User: The target is transcription elongation factor GreA from Myxococcia.

Target sequence: MSEKFPMTPSGFTAMKAHLKRLKDVDRPANSRAIEIARGHGDLSENADYSAAKEEQGLIEAKIRELEAKSLMAEVIDPTKLSGTRVKFGATVTIEDTDGGDSLTYVIVGEHEADIKKGRISIGAPVARALIGKEVGETVTLPGVKGKREVEVTKVEWLDVPALDQAETTS

Starting binder: GLSEEEMKELVEVMDGNGDLKEEDKEELIEAMKENPEKAEEFKENLEKMEDKAKSLKEYMEYFFKAQKIAEELLKEYREKKKKENQ

Co-folded model of the target and the binder:
Amino acid sequence: MSEKFPMTPSGFTAMKAHLKRLKDVDRPANSRAIEIARGHGDLSENADYSAAKEEQGLIEAKIRELEAKSLMAEVIDPTKLSGTRVKFGATVTIEDTDGGDSLTYVIVGEHEADIKKGRISIGAPVARALIGKEVGETVTLPGVKGKREVEVTKVEWLDVPALDQAETTS
Amino acid sequence: GLSEEEMKELVEVMDGNGDLKEEDKEELIEAMKENPEKAEEFKENLEKMEDKAKSLKEYMEYFFKAQKIAEELLKEYREKKKKENQ
Repeated sequence: MSEKFPMTPSGFTAMKAHLKRLKDVDRPANSRAIEIARGHGDLSENADYSAAKEEQGLIEAKIRELEAKSLMAEVIDPTKLSGTRVKFGATVTIEDTDGGDSLTYVIVGEHEADIKKGRISIGAPVARALIGKEVGETVTLPGVKGKREVEVTKVEWLDVPALDQAETTS
Repeated sequence: GLSEEEMKELVEVMDGNGDLKEEDKEELIEAMKENPEKAEEFKENLEKMEDKAKSLKEYMEYFFKAQKIAEELLKEYREKKKKENQ
């Protein structure tokens, strides 16, 4: 049985745009490249043809993948959620229990995660440790020998922008 | 190389709350055996996380580097096994 894939609205829009580009731009361009390679008149043409056919397979595989994911996506708008319990789409602030640092992450779908932008996948170990916790609760972070404890100090329900927009605001 | 016990310990970090299936943990261990260079890089980042991180930010940075390596190991292993079974 297939499982649903949670995604933010911006993540879903980006995935649909990628799928559209594959269908409208990449697939037709590849078809033309195949026809050009077949139109050559020498033995090196076979290598070009083979490369273009390989690219075709990659494009078609990616289209199938994104179509399947699109059908199984559960779009969850963080701005429509509320509460102090961490769940998908939450912007979560954690603080070291020894004082000092705090960090803020937003929990997003696997396919829109970007650690450098503070976007952690709901399937990742840190997100799994945070899910279900309330503001004020202590959470043990993943570790080998000594485990680090943090406190969830804030849960917010903010718009999750496109990655390019988030990159320009840092 | 890494011993079986060391690999199990490192893999448990990726398990987090104990939600991973035993099959997934076993696959990661096998992936580490088949790519010792990445397995060592995985171990090194987790050791730095434990031994060198001075701040929560550094701790999380090492952790996420290790996580990415584990994901790459697993992806490569699964792709190889898929081809072998065809």

Reply: All structures and changes in binding discussed here are computed predictions, not measurements.

User: What does F64E do in the first round?

Reply: F64, in the binder's fourth helix, rests against target Y105, I115, I120 and V126. The mutant ranks lower than its parent, the best design so far. Glutamate keeps only I115, and its charge probably suits this nonpolar patch poorly.

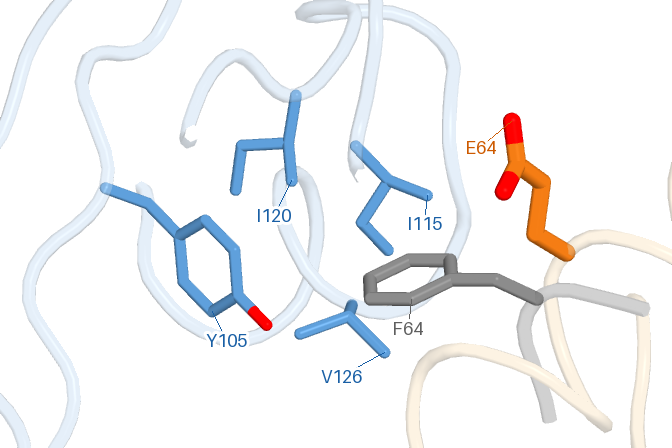
F64E, with the old side chain gray, the new one orange, and target Y105, I115, I120 and V126 blue. Only one of the repeated predictions is pictured each time, with dashes for its possible hydrogen bonds; the text counts only contacts that most of the models share.

User: How about L10Y+E50D?

Reply: L10 in the first helix grazes target V144, while E50 in the third touches target V144 and K145 and hydrogen-bonds to the backbone of V144 and G146. The predicted effect is about neutral, so the parent stays. Y10 leans on V144, and D50 bonds to the target backbone from V144 to G146. The shorter acid may be an adequate substitute, though neither mutation is tested alone.

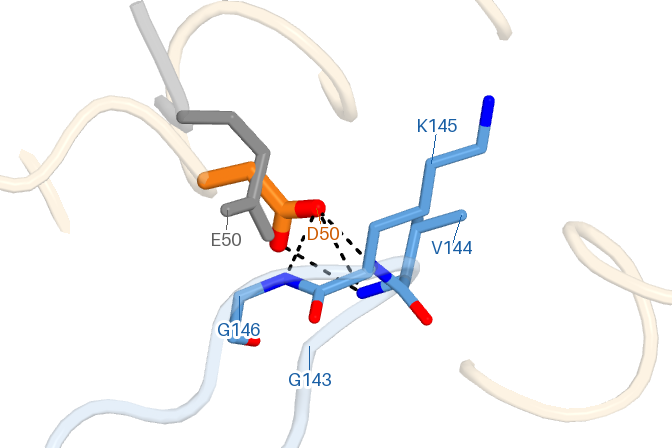
E50D beside target G143, V144, K145 and G146.

User: And K57V?

Reply: K57, in the fourth helix, lies against target L103. The mutant is a poorer predicted binder. Valine still touches L103, so the contacts do not explain the drop.

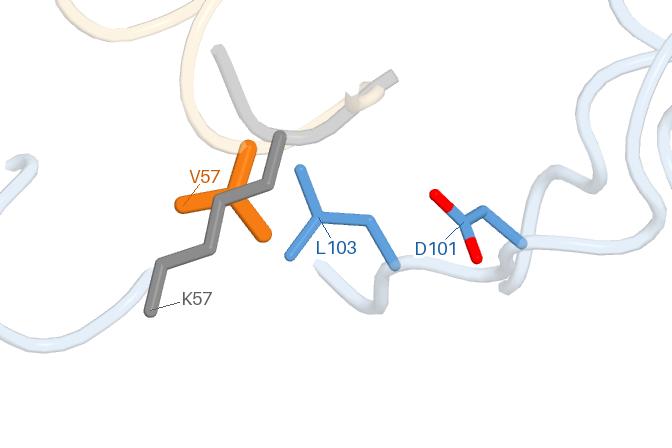
K57V with target D101 and L103.

User: What happens with E9F+L56K?

Reply: E9 in the first helix has no stable target contact. L56 in the fourth sits among target I94, D101, L103 and V150, and its backbone hydrogen-bonds to D101. The pair ranks far lower, and no reliable binding arrangement emerges. A charge in leucine's largely nonpolar site is a plausible cause, but this round cannot separate the mutations.

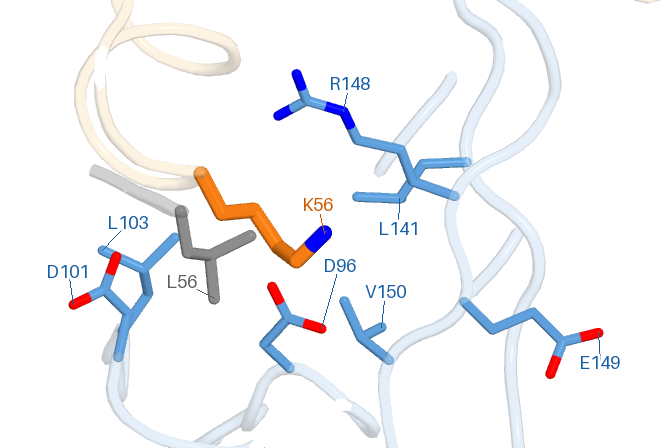
L56K near target D101, L103, L141 and V150.

User: What about L56G+M60E?

Reply: L56 occupies that same site, and M60, a helical turn along, touches target L103, Y105 and V126. The predicted effect is strongly negative, and again the binder cannot be placed with confidence. Removing one hydrophobic side chain and charging another probably undermines the center of the interface, and glycine may also loosen the helix.

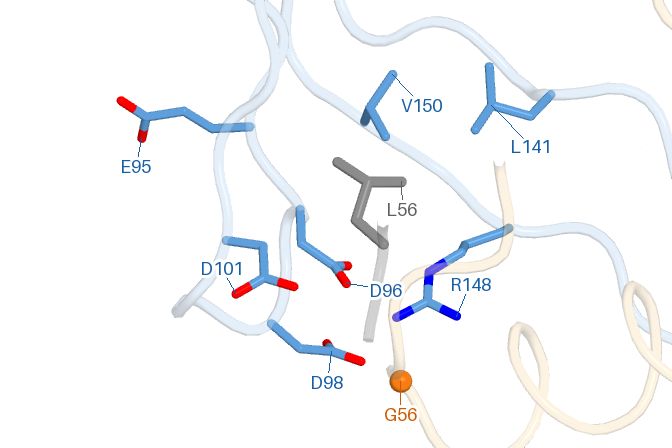
L56G, overlaid on the parent's pose, near target D96, D101, L141 and V150.

User: How does N17L+S55D fare?

Reply: Both lie in binder loops. N17 touches target R128 and hydrogen-bonds to its backbone, while S55 brushes target D101 and R148. This variant is a much poorer predicted binder. L17 meets target P125, V126, A129 and P142, while D55 stays peripheral. Binder M14 and D15 lose their backbone bonds to R128, and binder D19 stops packing against it. That rearrangement may be costly, though either mutation could be responsible for the drop.

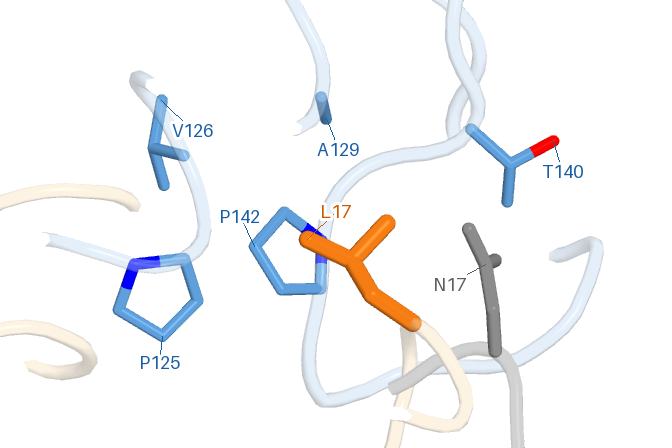
N17L, with the parent overlaid on the new pose, near target P125, V126, A129 and P142.

User: What does E9F+L10W do?

Reply: Of these first-helix neighbors, only L10 reaches the target, lightly, at V144. The variant ranks lower. F9 now touches V144, but W10 has no lasting contact, and binder V13 loses target P142 and G143. The two bulky rings may shift how the helix meets this target loop.

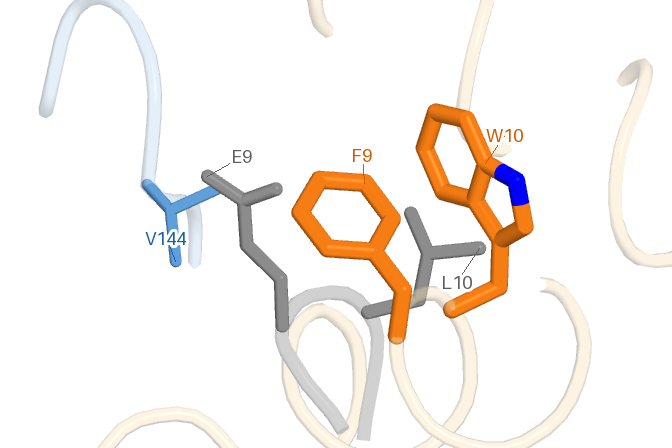
E9F+L10W beside target V144.

User: And L56W alone?

Reply: The parent's leucine nestles among target I94, D101, L103 and V150. Tryptophan ranks far lower, leaving the binder's placement uncertain. It is hydrophobic but probably too large. Together with the lysine and glycine variants, this suggests a site selective for both size and chemistry.

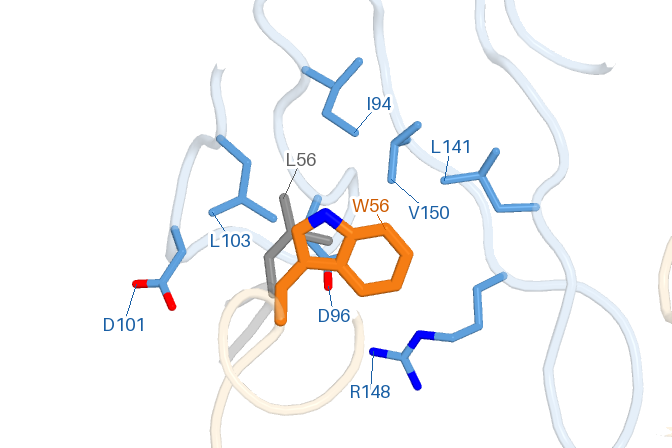
L56W among target I94, D101, L103, L141 and V150.

User: What comes of S55N+Q67N?

Reply: S55 skims target D101 and R148, and Q67 in the fourth helix skims target A124 and P125. The predicted effect is negative. N67 sits against P125 and N55 only grazes D101, while binder V13 loses target P142 and two backbone bonds to target R128 disappear. These indirect losses may matter, but cannot be assigned to either mutation.

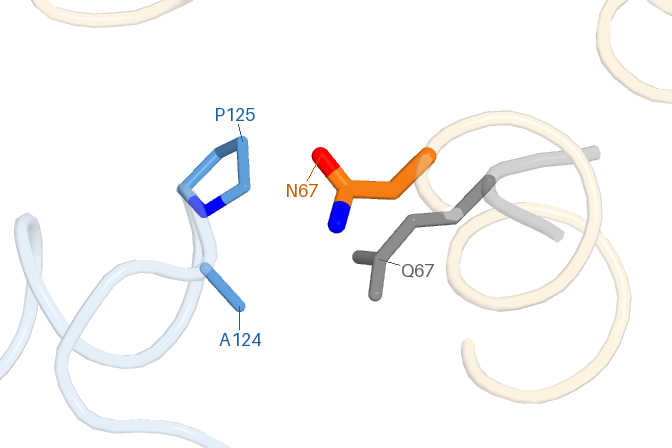
Q67N with target A124 and P125.

User: How about E9V+Y59V?

Reply: E9 has no regular partner, whereas Y59 in the fourth helix contacts target L141 and R148 and hydrogen-bonds to the backbone of P142. The result is a poorer predicted binder. V9 just reaches target V144, and V59 retains only R148. Valine lacks tyrosine's reach and hydroxyl, which could explain the decline, although E9V may contribute.

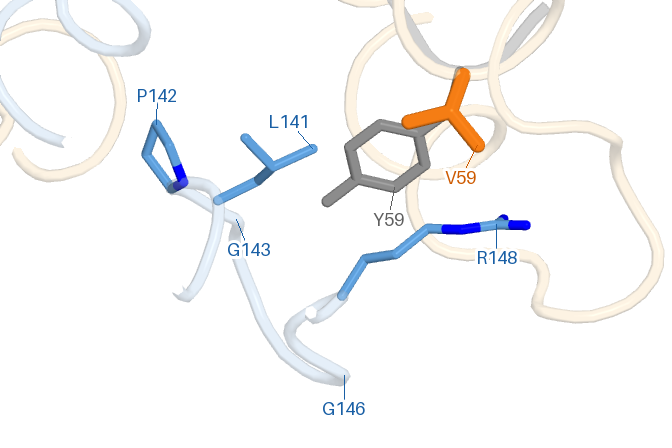
Y59V near target L141, P142 and R148.

User: What does E9N do by itself?

Reply: It replaces a glutamate that makes no consistent contact with GreA. The mutant ranks lower. Asparagine makes none either, and the only loss is the backbone bond from binder M14 to target R128. That bond also vanishes in the neutral L10Y+E50D round, so the contacts offer no clear explanation.

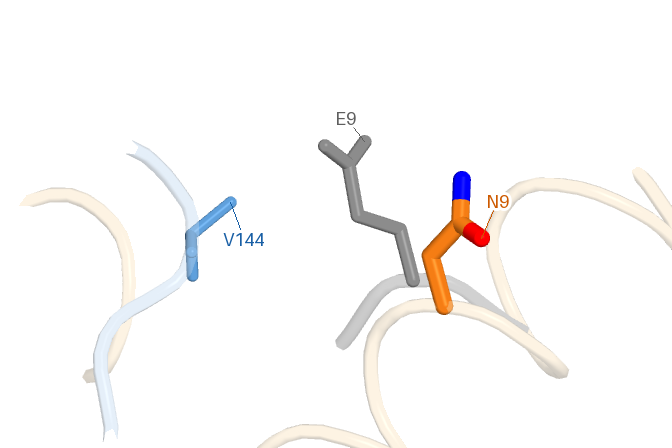
E9N with target V144.

User: And N17I?

Reply: N17 lies against target R128 and bonds to its backbone. Here the predicted effect is negative. Isoleucine touches target R128 and A129, but the hydrogen bond is gone, as are those from binder M14 and D15. As with the leucine variant, a nonpolar side chain seems unable to replace the amide in holding this loop.

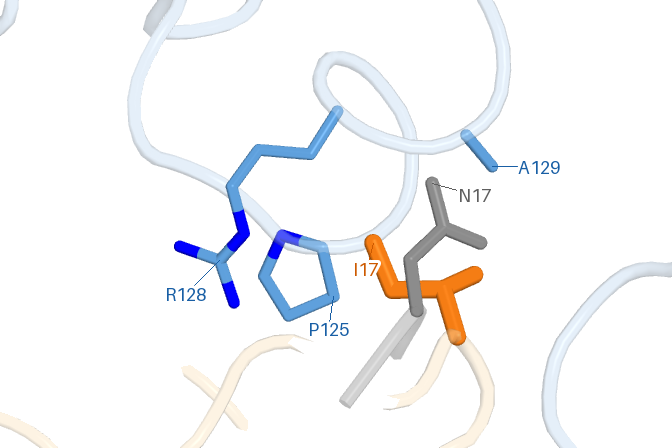
N17I beside target P125, R128 and A129.

User: What happens with G16F?

Reply: G16, in the same binder loop, makes only glancing contact with target P125 and R128. The mutant is a better predicted binder and becomes the parent. F16 settles against target P125, V126, L141 and P142, and binder N17 now bonds to the backbone of P125. The ring probably covers nonpolar surface that glycine leaves open, outweighing the lost backbone bonds from binder M14 and D15 to R128.

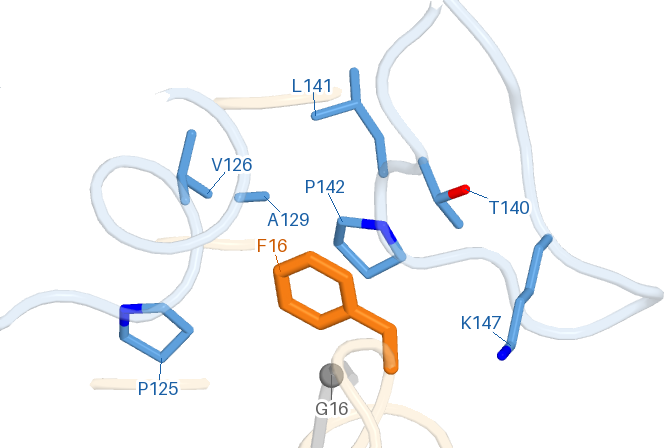
G16F, with the earlier binder overlaid on the new pose, among target P125, V126, L141 and P142.

User: How does E50V do on that parent?

Reply: E50 now touches target G143 and V144 and hydrogen-bonds to the V144 backbone. Valine ranks lower. It still touches V144 but loses the bond, and both it and binder M49 lose G143. This exposed stretch of target backbone appears to prefer a polar partner.

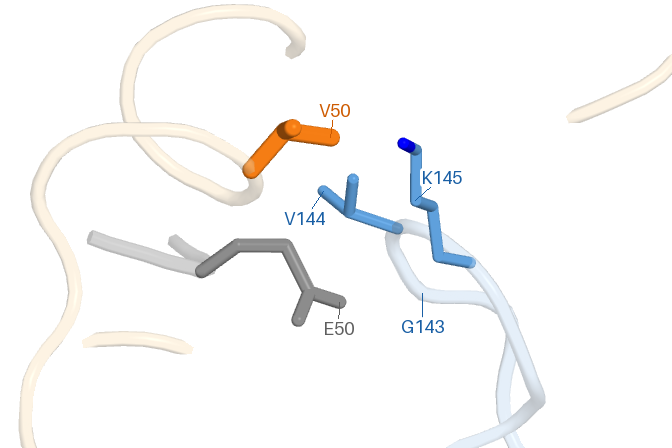
E50V beside target G143, V144 and K145.

User: What about F64A?

Reply: F64 still spans target Y105, I115, I120 and V126. The predicted effect of trimming it is negative. Alanine, like glutamate, reaches only I115. Since alanine adds no charge, the missing ring is probably a cost in both cases.

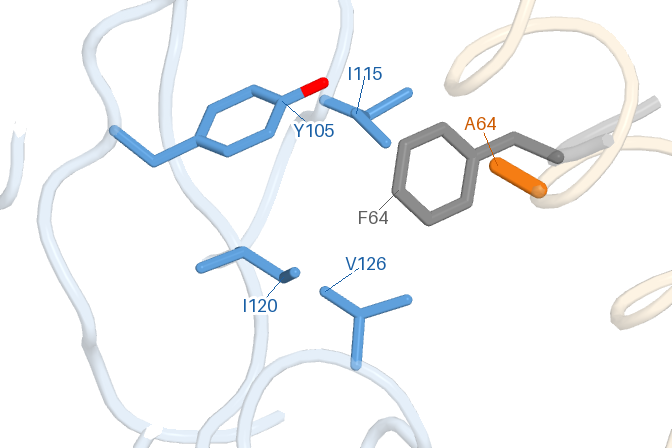
F64A with target Y105, I115, I120 and V126.

User: And D19N+E50H?

Reply: D19, in a binder loop, forms a salt bridge with target R128, while E50 engages target G143 and V144. This pair gives a poorer predicted binder. N19 touches target P125 and R128 without the salt bridge, and H50 bonds to the backbone of target V144 and K145. Removing two acids near basic target residues may outweigh those contacts, though each mutation's share is unknown.

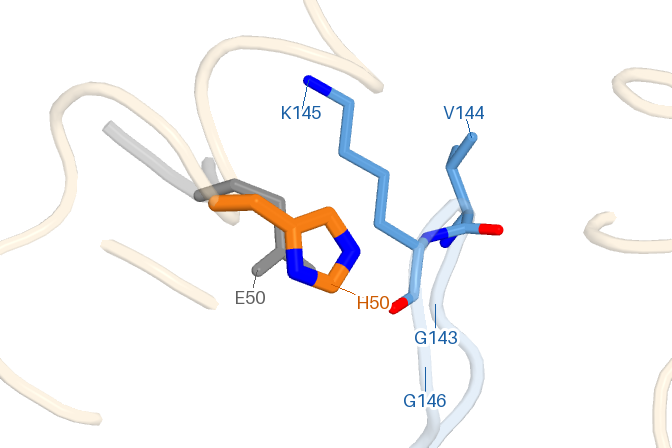
E50H near target G143, V144, K145 and G146.

User: What does M60L+E61D do?

Reply: Both are in the fourth helix, where M60 now touches target L103 and V126 and E61 has no persistent contact. The pair ranks higher, and both mutations are kept. L60 meets target Y105 and L141, D61 grazes target I115, and binder F16 gains target A129. Branched, less flexible leucine may fit this hydrophobic surface better, but no variant isolates it from E61D.

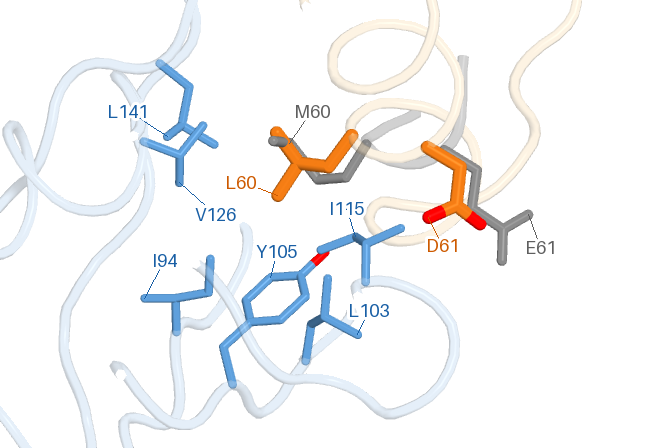
M60L+E61D among target L103, Y105, I115, V126 and L141.

User: Which design comes out best overall?

Reply: The one carrying G16F+M60L+E61D. It is a far better predicted binder than the starting design, and its interface is modelled with confidence.

Final sequence: GLSEEEMKELVEVMDFNGDLKEEDKEELIEAMKENPEKAEEFKENLEKMEDKAKSLKEYLDYFFKAQKIAEELLKEYREKKKKENQ

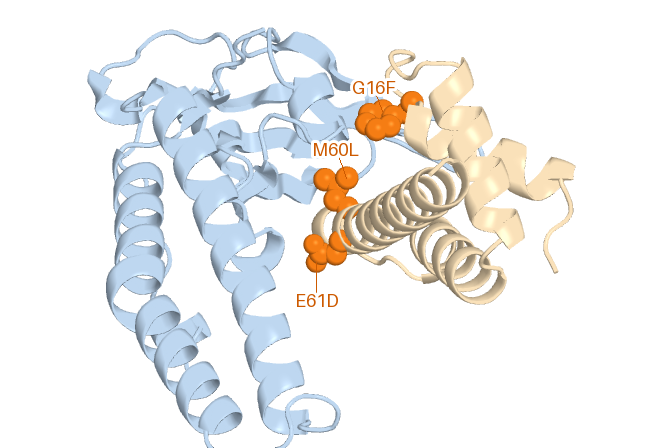
The final complex, with the target pale blue, the binder pale orange and the side chains changed by G16F+M60L+E61D as orange spheres.

User: What does this target want from a binder?

Reply: The predictions favor a hydrophobic face on the binder's fourth helix. Position 56 suits a medium aliphatic side chain among target I94, L103 and V150. Tyrosine at 59 combines packing with a bond to the backbone of target P142, leucine at 60 (tested only alongside D61) meets target Y105 and L141, and an aromatic ring at 64 covers the patch around target I115 and I120. Binder F63 contacts target P125, V126 and P142 but is never varied. A ring at binder position 16 extends this nonpolar core.

Around it, the predictions favor polar partners: asparagine at 17 for a bond to the target backbone, an acid at 50 beside target V144 and, less certainly, aspartate at 19 opposite target R128.

They disfavor tryptophan at 56, loss of the ring at 64, aliphatic residues at 17 or 50, and the combinations that put lysine or glycine at 56, valine at 59 or glutamate at 60. Binder E9 and K57 also appear best left alone, although their contacts do not show why.